# Fitting an antibody to a Maribacter TerB family protein

This helical site mixes charged, polar and greasy side chains, so a binder must cover nonpolar surface without leaving buried polar groups unpartnered. The target is a TerB family tellurite resistance protein from Maribacter sp., and the binder is an antibody Fv with heavy (HC) and light (LC) chains.

Target: MENIKEKLHHNLGKLFYAVAMADKKIEVEEITVFKTEIRNRWGDPDVKQNELAVKGHHEIINVFTQLQAITAESDSCFNEFSEFYNEHKNLFSTDIKKRIWNTAQAIALSFAHKNKSELILLAKLKILLEK

Starting binder: VH: QVQLQQSGPELVRPGVSVKISCKGSGYDFTDNFVHWVKQSHAESLEWIGVINISNQQTNYNQKFKDKATMTVDISSSTAYLELARLTSEDSAIYYCARLDPSINGLIYWGQGTLVTVSS VL: DIVMTQTPKFLLVSAGDKVTITCKASQSIDDDVTWYQQKPGQSPKLLIYYSHYRYAGVPDRFTGSGYGTDFTFTISTVQAEDLAVYFCQQYFDGRLTFGGGTKVEIK

In silico complex, binder last:
């Protein structure tokens, strides 16, 4: 159960990186905005300070940052998420899919100009989540 | 158990190169990134860079860009650090380490490889 | 790069004393600070992540706090076995940096 939850957040990091990197450029200032978006949408505000459990939103942020640091390819990261989604559809409730979609749209708006590459990737994501 | 096994100590003359290996075992990794860290003395840890062992993508600390080359043998999942044109300033312990992205921390460390550059 | 300025460099204390170590980041890194202990002859060991969470098996006497640029690591009642060098670390922007280290010795 906990291992599957970590894999979900890990793969969300890949997805959100793919959206941000669709235009092949991420500025350092945009990483701060990304972290705020993930905390707001995926954070748990009631988590106790001394809790030892892994925080899911931290894994999303850290995977994104690691992929950005090595300039990972957007399409590769999206395909990895797609494979995970198709293998584990039962993890993706309607509420989770809506949250994923809203987060991806927010990232596309935040990471410079909404352009053709980002719109194509968002369209691919919408099709994937409707399966 | 996750373990990182590094190659043994090196005693070399100035001007030559050395290549350090780092091989992992214990197979439940959530990612494939290997970090390299230099320790010149007890109170000095310096990040050299990170390599993705699945595809060889790298990010270097600029300080080490002309000194260090990180590579990987993808088939064996073994990472390598090559240090070129050694001087006495390169004498240090070199660690490989793996980061846990859920906590953004280096939780698995190799035993370290001592490199000594003799005068 | 984000610079982590760690102070003090050296502490000589008695068993039972409180140890306080600080790190200041050159820009905000939110809560993304990690603290390591390195005992003589050993590899570094992670103690604290995300400013204040203890890693599994780390005793309660080790605590951390801070957000933004100013971070504190504390050993509430130092023990003889806590003789080590302590490091802060950030990886906020995908470029990892360490503080300069604090050597803690026990009288």
């Amino acid at each position: 159960m906990e291992n599957i939850k970590e894999k979900l957040h890990h793969n969300l990091g890949k997805l959100f990186y793919a959206v941000a990197m669709a235009d092949k450029k991420i500025e350092v200032e945009e990483i701060t905005v990304f972290k705020t978006e993930i905390r707001n949408r995926w954070g748990d505000p009631d988590v106790k300070q001394n809790e030892l459990a892994v925080k899911g939103h931290h894994e999303i942020i850290n995977v994104f940052t690691q992929l950005q640091a090595i300039t990972a390819e957007s399409d590769s990261c999206f395909n990895e998420f797609s494979e995970f989604y198709n293998e584990h559809k039962n993890l993706f409730s309607t509420d989770i899919k809506k949250r994923i979609w809203n987060t991806a749209q927010a990232i596309a708006l935040s990471f410079a100009h909404k352009n053709k590459s980002e719109l194509i990737l968002l369209a691919k994501l919408k099709i994937l989540l409707e399966k | 158990q996750v373990q990182l096994q590094q190659s043994g100590p090196e005693l070399v003359r100035p001007g030559v190169s050395v290549k350090i290996s780092c091989k992992g075992s214990g197979y439940d990794f959530t990612d494939n990134f290997v970090h390299w860290v230099k320790q010149s003395h007890a109170e000095s840890l310096e990040w050299i860079g990170v390599i993705n062992i699945s595809n060889q993508q790298t990010n270097y600390n600029q300080k080490f860009k002309d000194k260090a080359t990180m590579t990987v043998d993808i088939s064996s999942s073994t990472a390598y650090l090559e240090l070129a044109r050694l001087t006495s300033e390169d004498s240090a312990i070199y660690y490989c380490a793996r980061l846990d992205p859920s906590i953004n921390g280096l939780i698995y460390w190799g035993q370290g490889t001592l490199v000594t550059v003799s005068s | 790069d984000i610079v982590m300025t760690q102070t003090p460099k050296f502490l000589l204390v008695s068993a039972g004393d409180k140890v306080t170590i600080t790190c200041k980041a050159s820009q905000s890194i939110d809560d993304d600070v990690t603290w390591y202990q390195q005992k003589p002859g050993q590899s570094p060991k992670l103690l604290i992540y995300y400013s204040h969470y203890r890693y599994a098996g780390v005793p309660d006497r080790f605590t951390g706090s801070g957000y933004g640029t100013d971070f504190t690591f504390t050993i509430s009642t130092v023990q003889a076995e806590d003789l080590a060098v302590y490091f802060c670390q950030q990886y906020f922007d995908g470029r990892l940096t360490f503080g300069g280290g604090t050597k803690v010795e026990i009288k």

All structures and outcomes here come from computation, not experiment. Numbering is sequential along each chain, and residues without HC or LC belong to the target. Each variant is compared with the template, the best design so far.

## LC D31W

Problem: LC D31 forms a salt bridge with R39. How does LC D31W change predicted affinity?

Solution: It probably lowers it sharply, and no reliable binding pose emerges. Tryptophan removes the charge pairing and may be too large here.

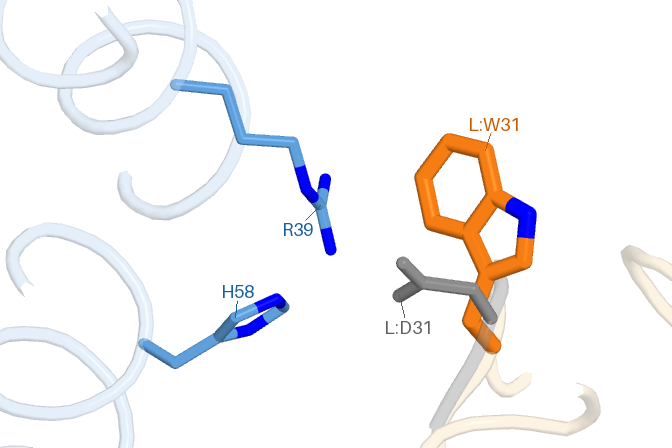
LC D31W with R39 and H58; close-ups show old side chains gray, new ones orange and target residues blue. In every panel, a dashed line is a polar contact in that particular model; only those that persist from model to model count as bonds in the text.

## LC F92Y

Problem: LC F92 rests against K35 and hydrogen-bonds to it through its backbone. Would you say LC F92Y binds more tightly or more loosely?

Solution: Neither; predicted binding is about the same. Tyrosine keeps both contacts and adds a hydrogen bond to T32, which may merely replace one to water.

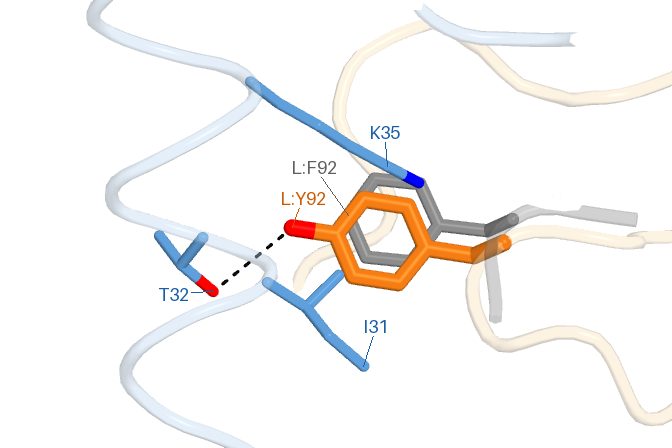
LC F92Y with I31, T32 and K35.

## HC D31P

Problem: HC D31 only grazes H10 and Q66. Give me a call on HC D31P: keep, cut or indifferent?

Solution: Cut; predicted binding worsens greatly, with no dependable pose. Proline may distort the loop, where neighboring HC T30 makes a backbone hydrogen bond to H10.

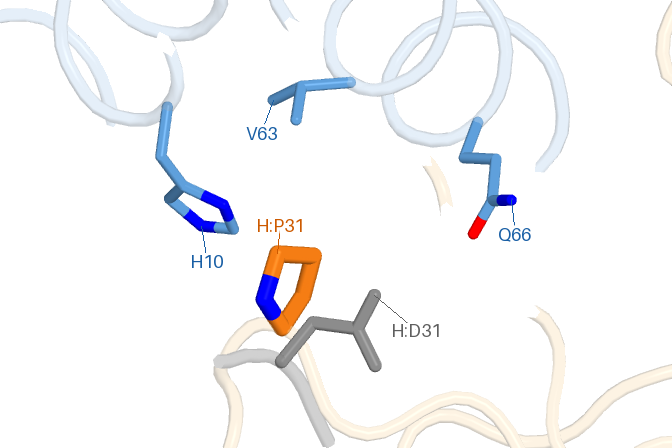
HC D31P with H10, V63 and Q66.

## HC Q57F

Problem: HC Q57 lies against I70 and hydrogen-bonds to the T71 backbone. Could you check whether HC Q57F gives the target a stronger partner?

Solution: No, a much weaker one is predicted, and its placement is uncertain. A broad, rigid ring may fit poorly beside I70.

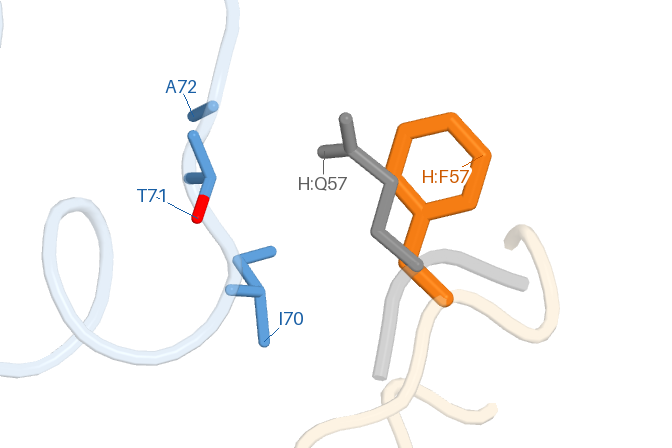
HC Q57F with I70, T71 and A72.

## HC Q57F and LC Y91S

Problem: HC Q57 contacts I70 and T71, while LC Y91 brushes T65 and Q66. Can I order HC Q57F with LC Y91S without losing binding?

Solution: No, predicted binding drops steeply, again without a trustworthy pose. HC Q57F does this alone, so the serine's effect is unknown.

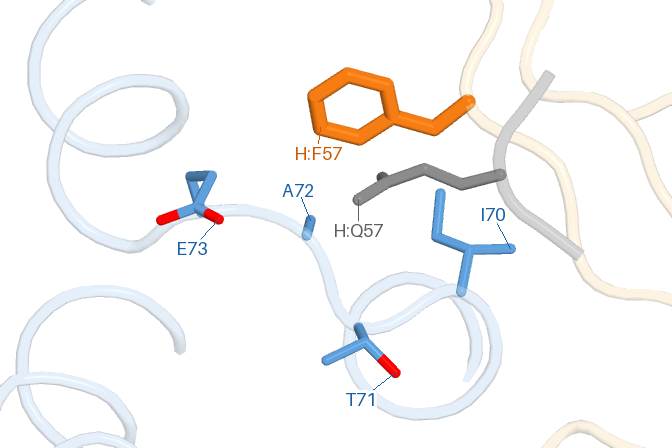
HC Q57F with I70, T71, A72 and E73.

## LC G94N

Problem: LC G94 makes only glancing contact with T65 and A69. How does LC G94N change predicted affinity?

Solution: It probably lowers it greatly, leaving the pose unresolved. The loop may need glycine's flexibility, or may lack room for a side chain.

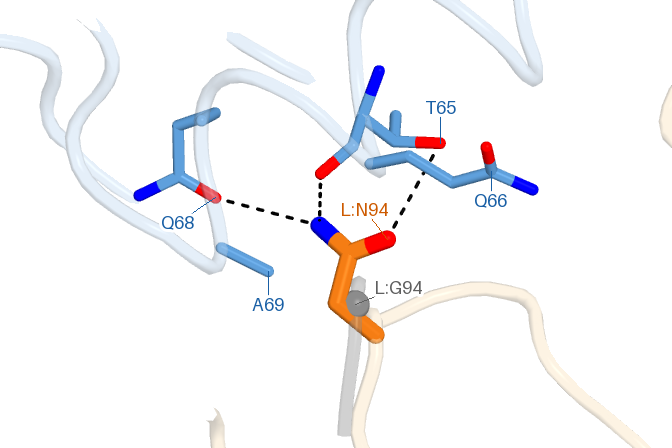
LC G94N with T65, Q66, Q68 and A69.

## HC F33R and HC I103A

Problem: HC F33 covers Q66 and I70, and HC I103 just reaches N62. Does HC F33R with HC I103A bind more tightly or more loosely?

Solution: Far more loosely, the prediction says, with no credible pose. Charge against greasy I70 is a plausible cause, but neither edit is tested alone.

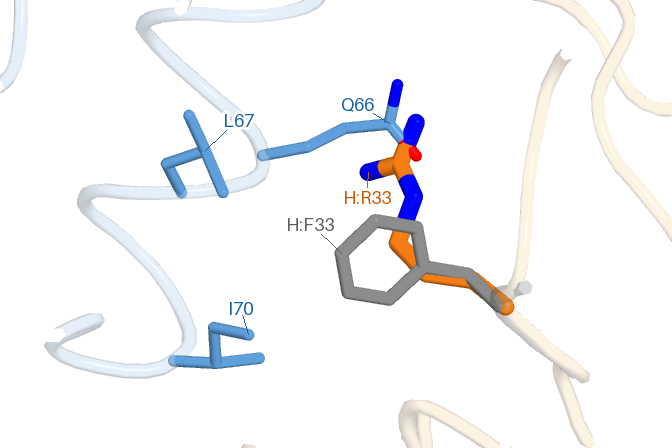
HC F33R, overlaid on the template's pose, with Q66, L67 and I70.

## HC P101N

Problem: HC P101 leans on V63, and its backbone hydrogen-bonds to N62. Keep, cut or indifferent on HC P101N?

Solution: Keep; predicted binding improves, making this the template. Asparagine retains the backbone bond and lies against E59. The HC D100 backbone also bonds to N62, while LC Y50 and HC N104 each lose a contact there. Removing proline may let the loop settle better.

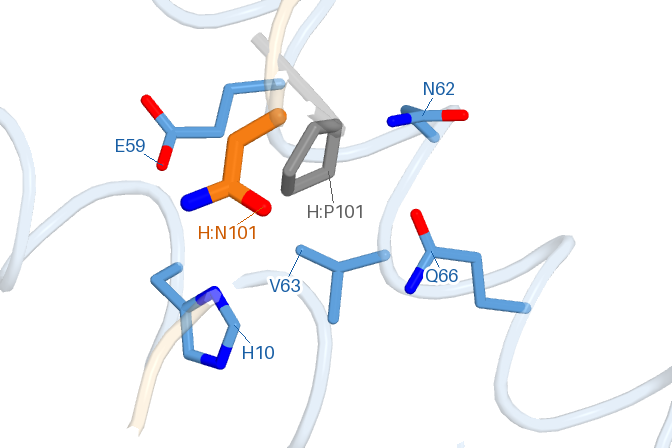
HC P101N with H10, E59, N62, V63 and Q66.

## HC D31N and HC Q57L

Problem: In this template, HC D31 has no persistent contact and HC Q57 sits against I70. Could you check whether HC D31N with HC Q57L makes a stronger partner?

Solution: Yes, a stronger one is predicted, and both edits enter the template. HC N31 hydrogen-bonds to Q66, HC L57 stays against I70, and further hydrogen bonds reach H10, H58 and N62. Amide pairing and a nonpolar side chain slimmer than phenylalanine could both help, but the credit cannot be divided.

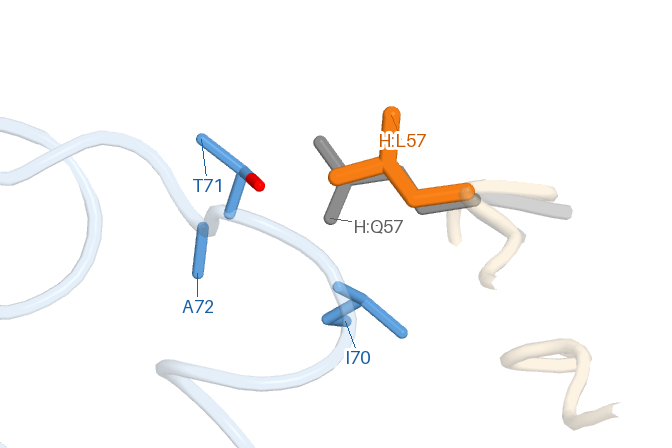
HC Q57L with I70, T71 and A72.

## LC Y91F

Problem: LC Y91 now nestles against T65 and Q66. Can I order LC Y91F without losing binding?

Solution: Yes, binding is expected to hold steady, so the template stands. Phenylalanine keeps both contacts, suggesting the hydroxyl is dispensable.

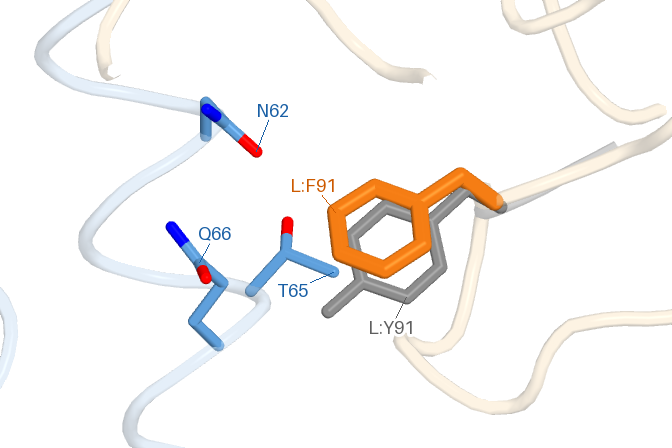
LC Y91F with N62, T65 and Q66.

## LC D30L

Problem: LC D30 forms a salt bridge with R39. How does LC D30L change predicted affinity?

Solution: It probably raises it, and this variant becomes the template. Leucine settles against T32 and K35. LC Y50 regains its hydrogen bond to N62, though some others disappear. With LC D31 still pairing with R39, nonpolar contact may be worth more than a second acid.

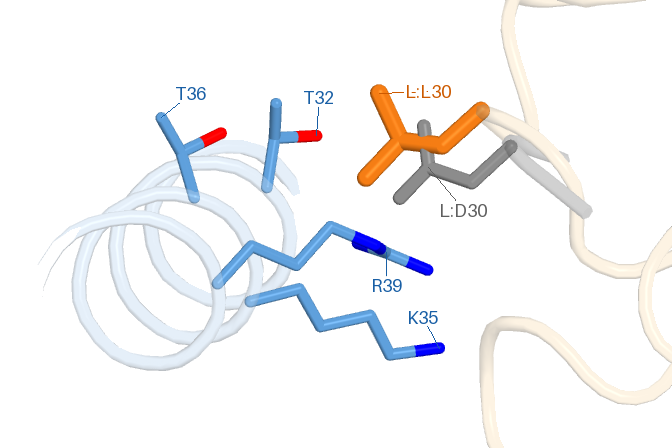
LC D30L with T32, K35, T36 and R39.

## HC S102Q

Problem: HC S102 rests on K55. Would you say HC S102Q binds more tightly or more loosely?

Solution: Neither; predicted binding is similar, and serine stays. Glutamine instead touches and hydrogen-bonds to E59, apparently an even trade.

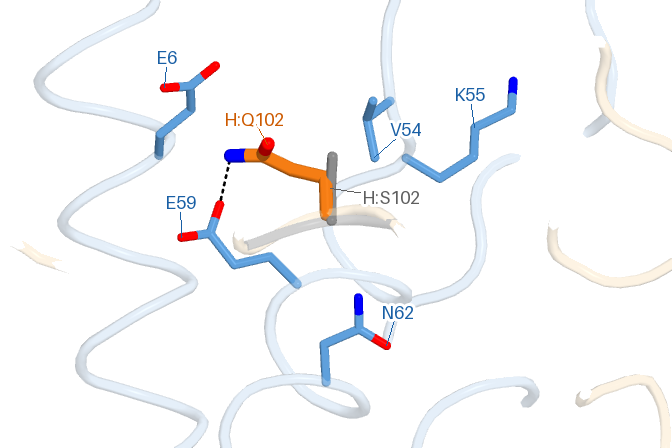
HC S102Q with E6, V54, K55, E59 and N62.

## HC S54K

Problem: HC S54 has no lasting target contact. Keep, cut or indifferent on HC S54K?

Solution: Indifferent; predicted binding is flat, and the template is unchanged. Lysine finds no partner either, probably remaining in solvent.

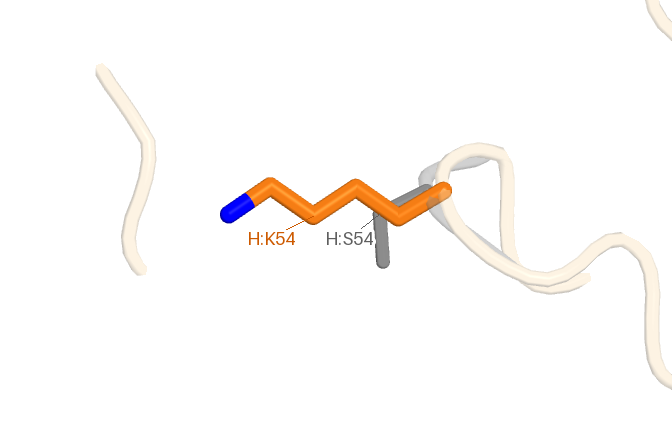
HC S54K, with no target residue near enough to draw.

## LC D93T

Problem: LC D93 skims I31, T65 and Q68. Could you check whether LC D93T makes a stronger partner?

Solution: No, an equivalent one is predicted, so aspartate stays. Threonine skims the same residues plus A69, contacts probably too faint to matter.

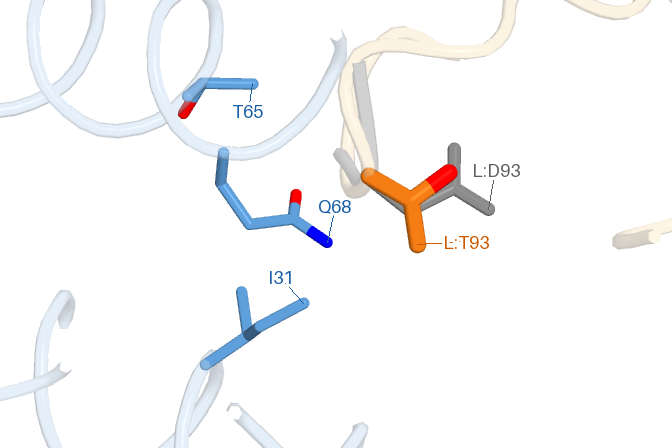
LC D93T with I31, T65 and Q68.

## HC N101R and LC Y50T

Problem: HC N101 touches E59, LC Y50 touches H58, and both hydrogen-bond to N62. Can I order HC N101R with LC Y50T without losing binding?

Solution: No, predicted binding drops, and the template stands. Arginine keeps the backbone bond to N62 and forms salt bridges with E2, E6 and E59. Threonine hydrogen-bonds to H58 but no longer to N62. Exposed salt bridges may not repay the lost tyrosine, although either edit could be responsible.

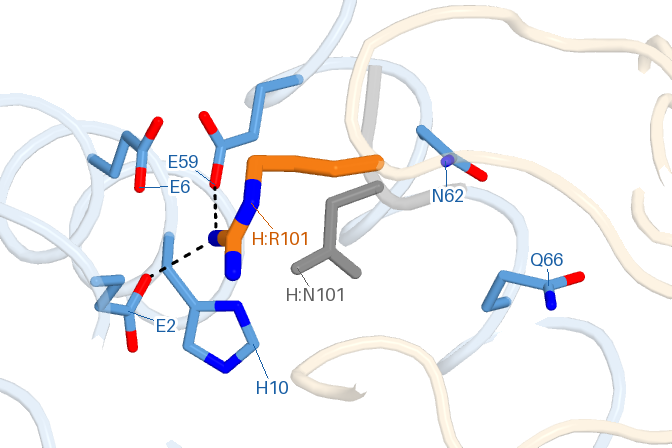
HC N101R with E2, E6, H10, E59, N62 and Q66.

## What this target wants

The best design carries HC D31N, HC Q57L, HC P101N and LC D30L. It is predicted to bind far better than the start, with a confidently modelled interface.

Final binder: VH: QVQLQQSGPELVRPGVSVKISCKGSGYDFTNNFVHWVKQSHAESLEWIGVINISNQLTNYNQKFKDKATMTVDISSSTAYLELARLTSEDSAIYYCARLDNSINGLIYWGQGTLVTVSS VL: DIVMTQTPKFLLVSAGDKVTITCKASQSILDDVTWYQQKPGQSPKLLIYYSHYRYAGVPDRFTGSGYGTDFTFTISTVQAEDLAVYFCQQYFDGRLTFGGGTKVEIK

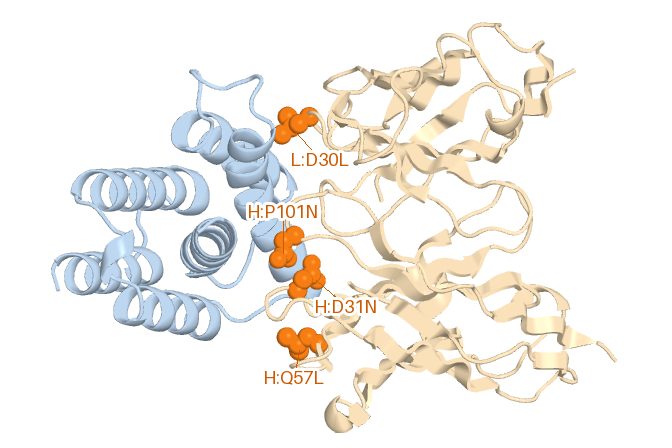
The final complex, target pale blue and binder pale orange, with changed side chains as orange spheres.

The predictions favor nonpolar cover for I70 from HC F33 and HC L57, and for T32 and K35 from LC L30. Acids at LC D31 and LC D32 pair with R39 and K35. N62 takes hydrogen bonds from LC Y50 and the backbones of HC N101 and HC I103, while the HC N31 amide suits Q66. Either phenylalanine or tyrosine serves at LC 91 and LC 92, and HC 54, HC 102 and LC 93 tolerate the edits tried.

The predictions disfavor large rings at LC 31 and HC 57, proline at HC 31, and asparagine in place of LC G94. Both variants that introduce arginine while shrinking another side chain also fare worse, and an added hydrogen bond or salt bridge does not by itself ensure better predicted binding.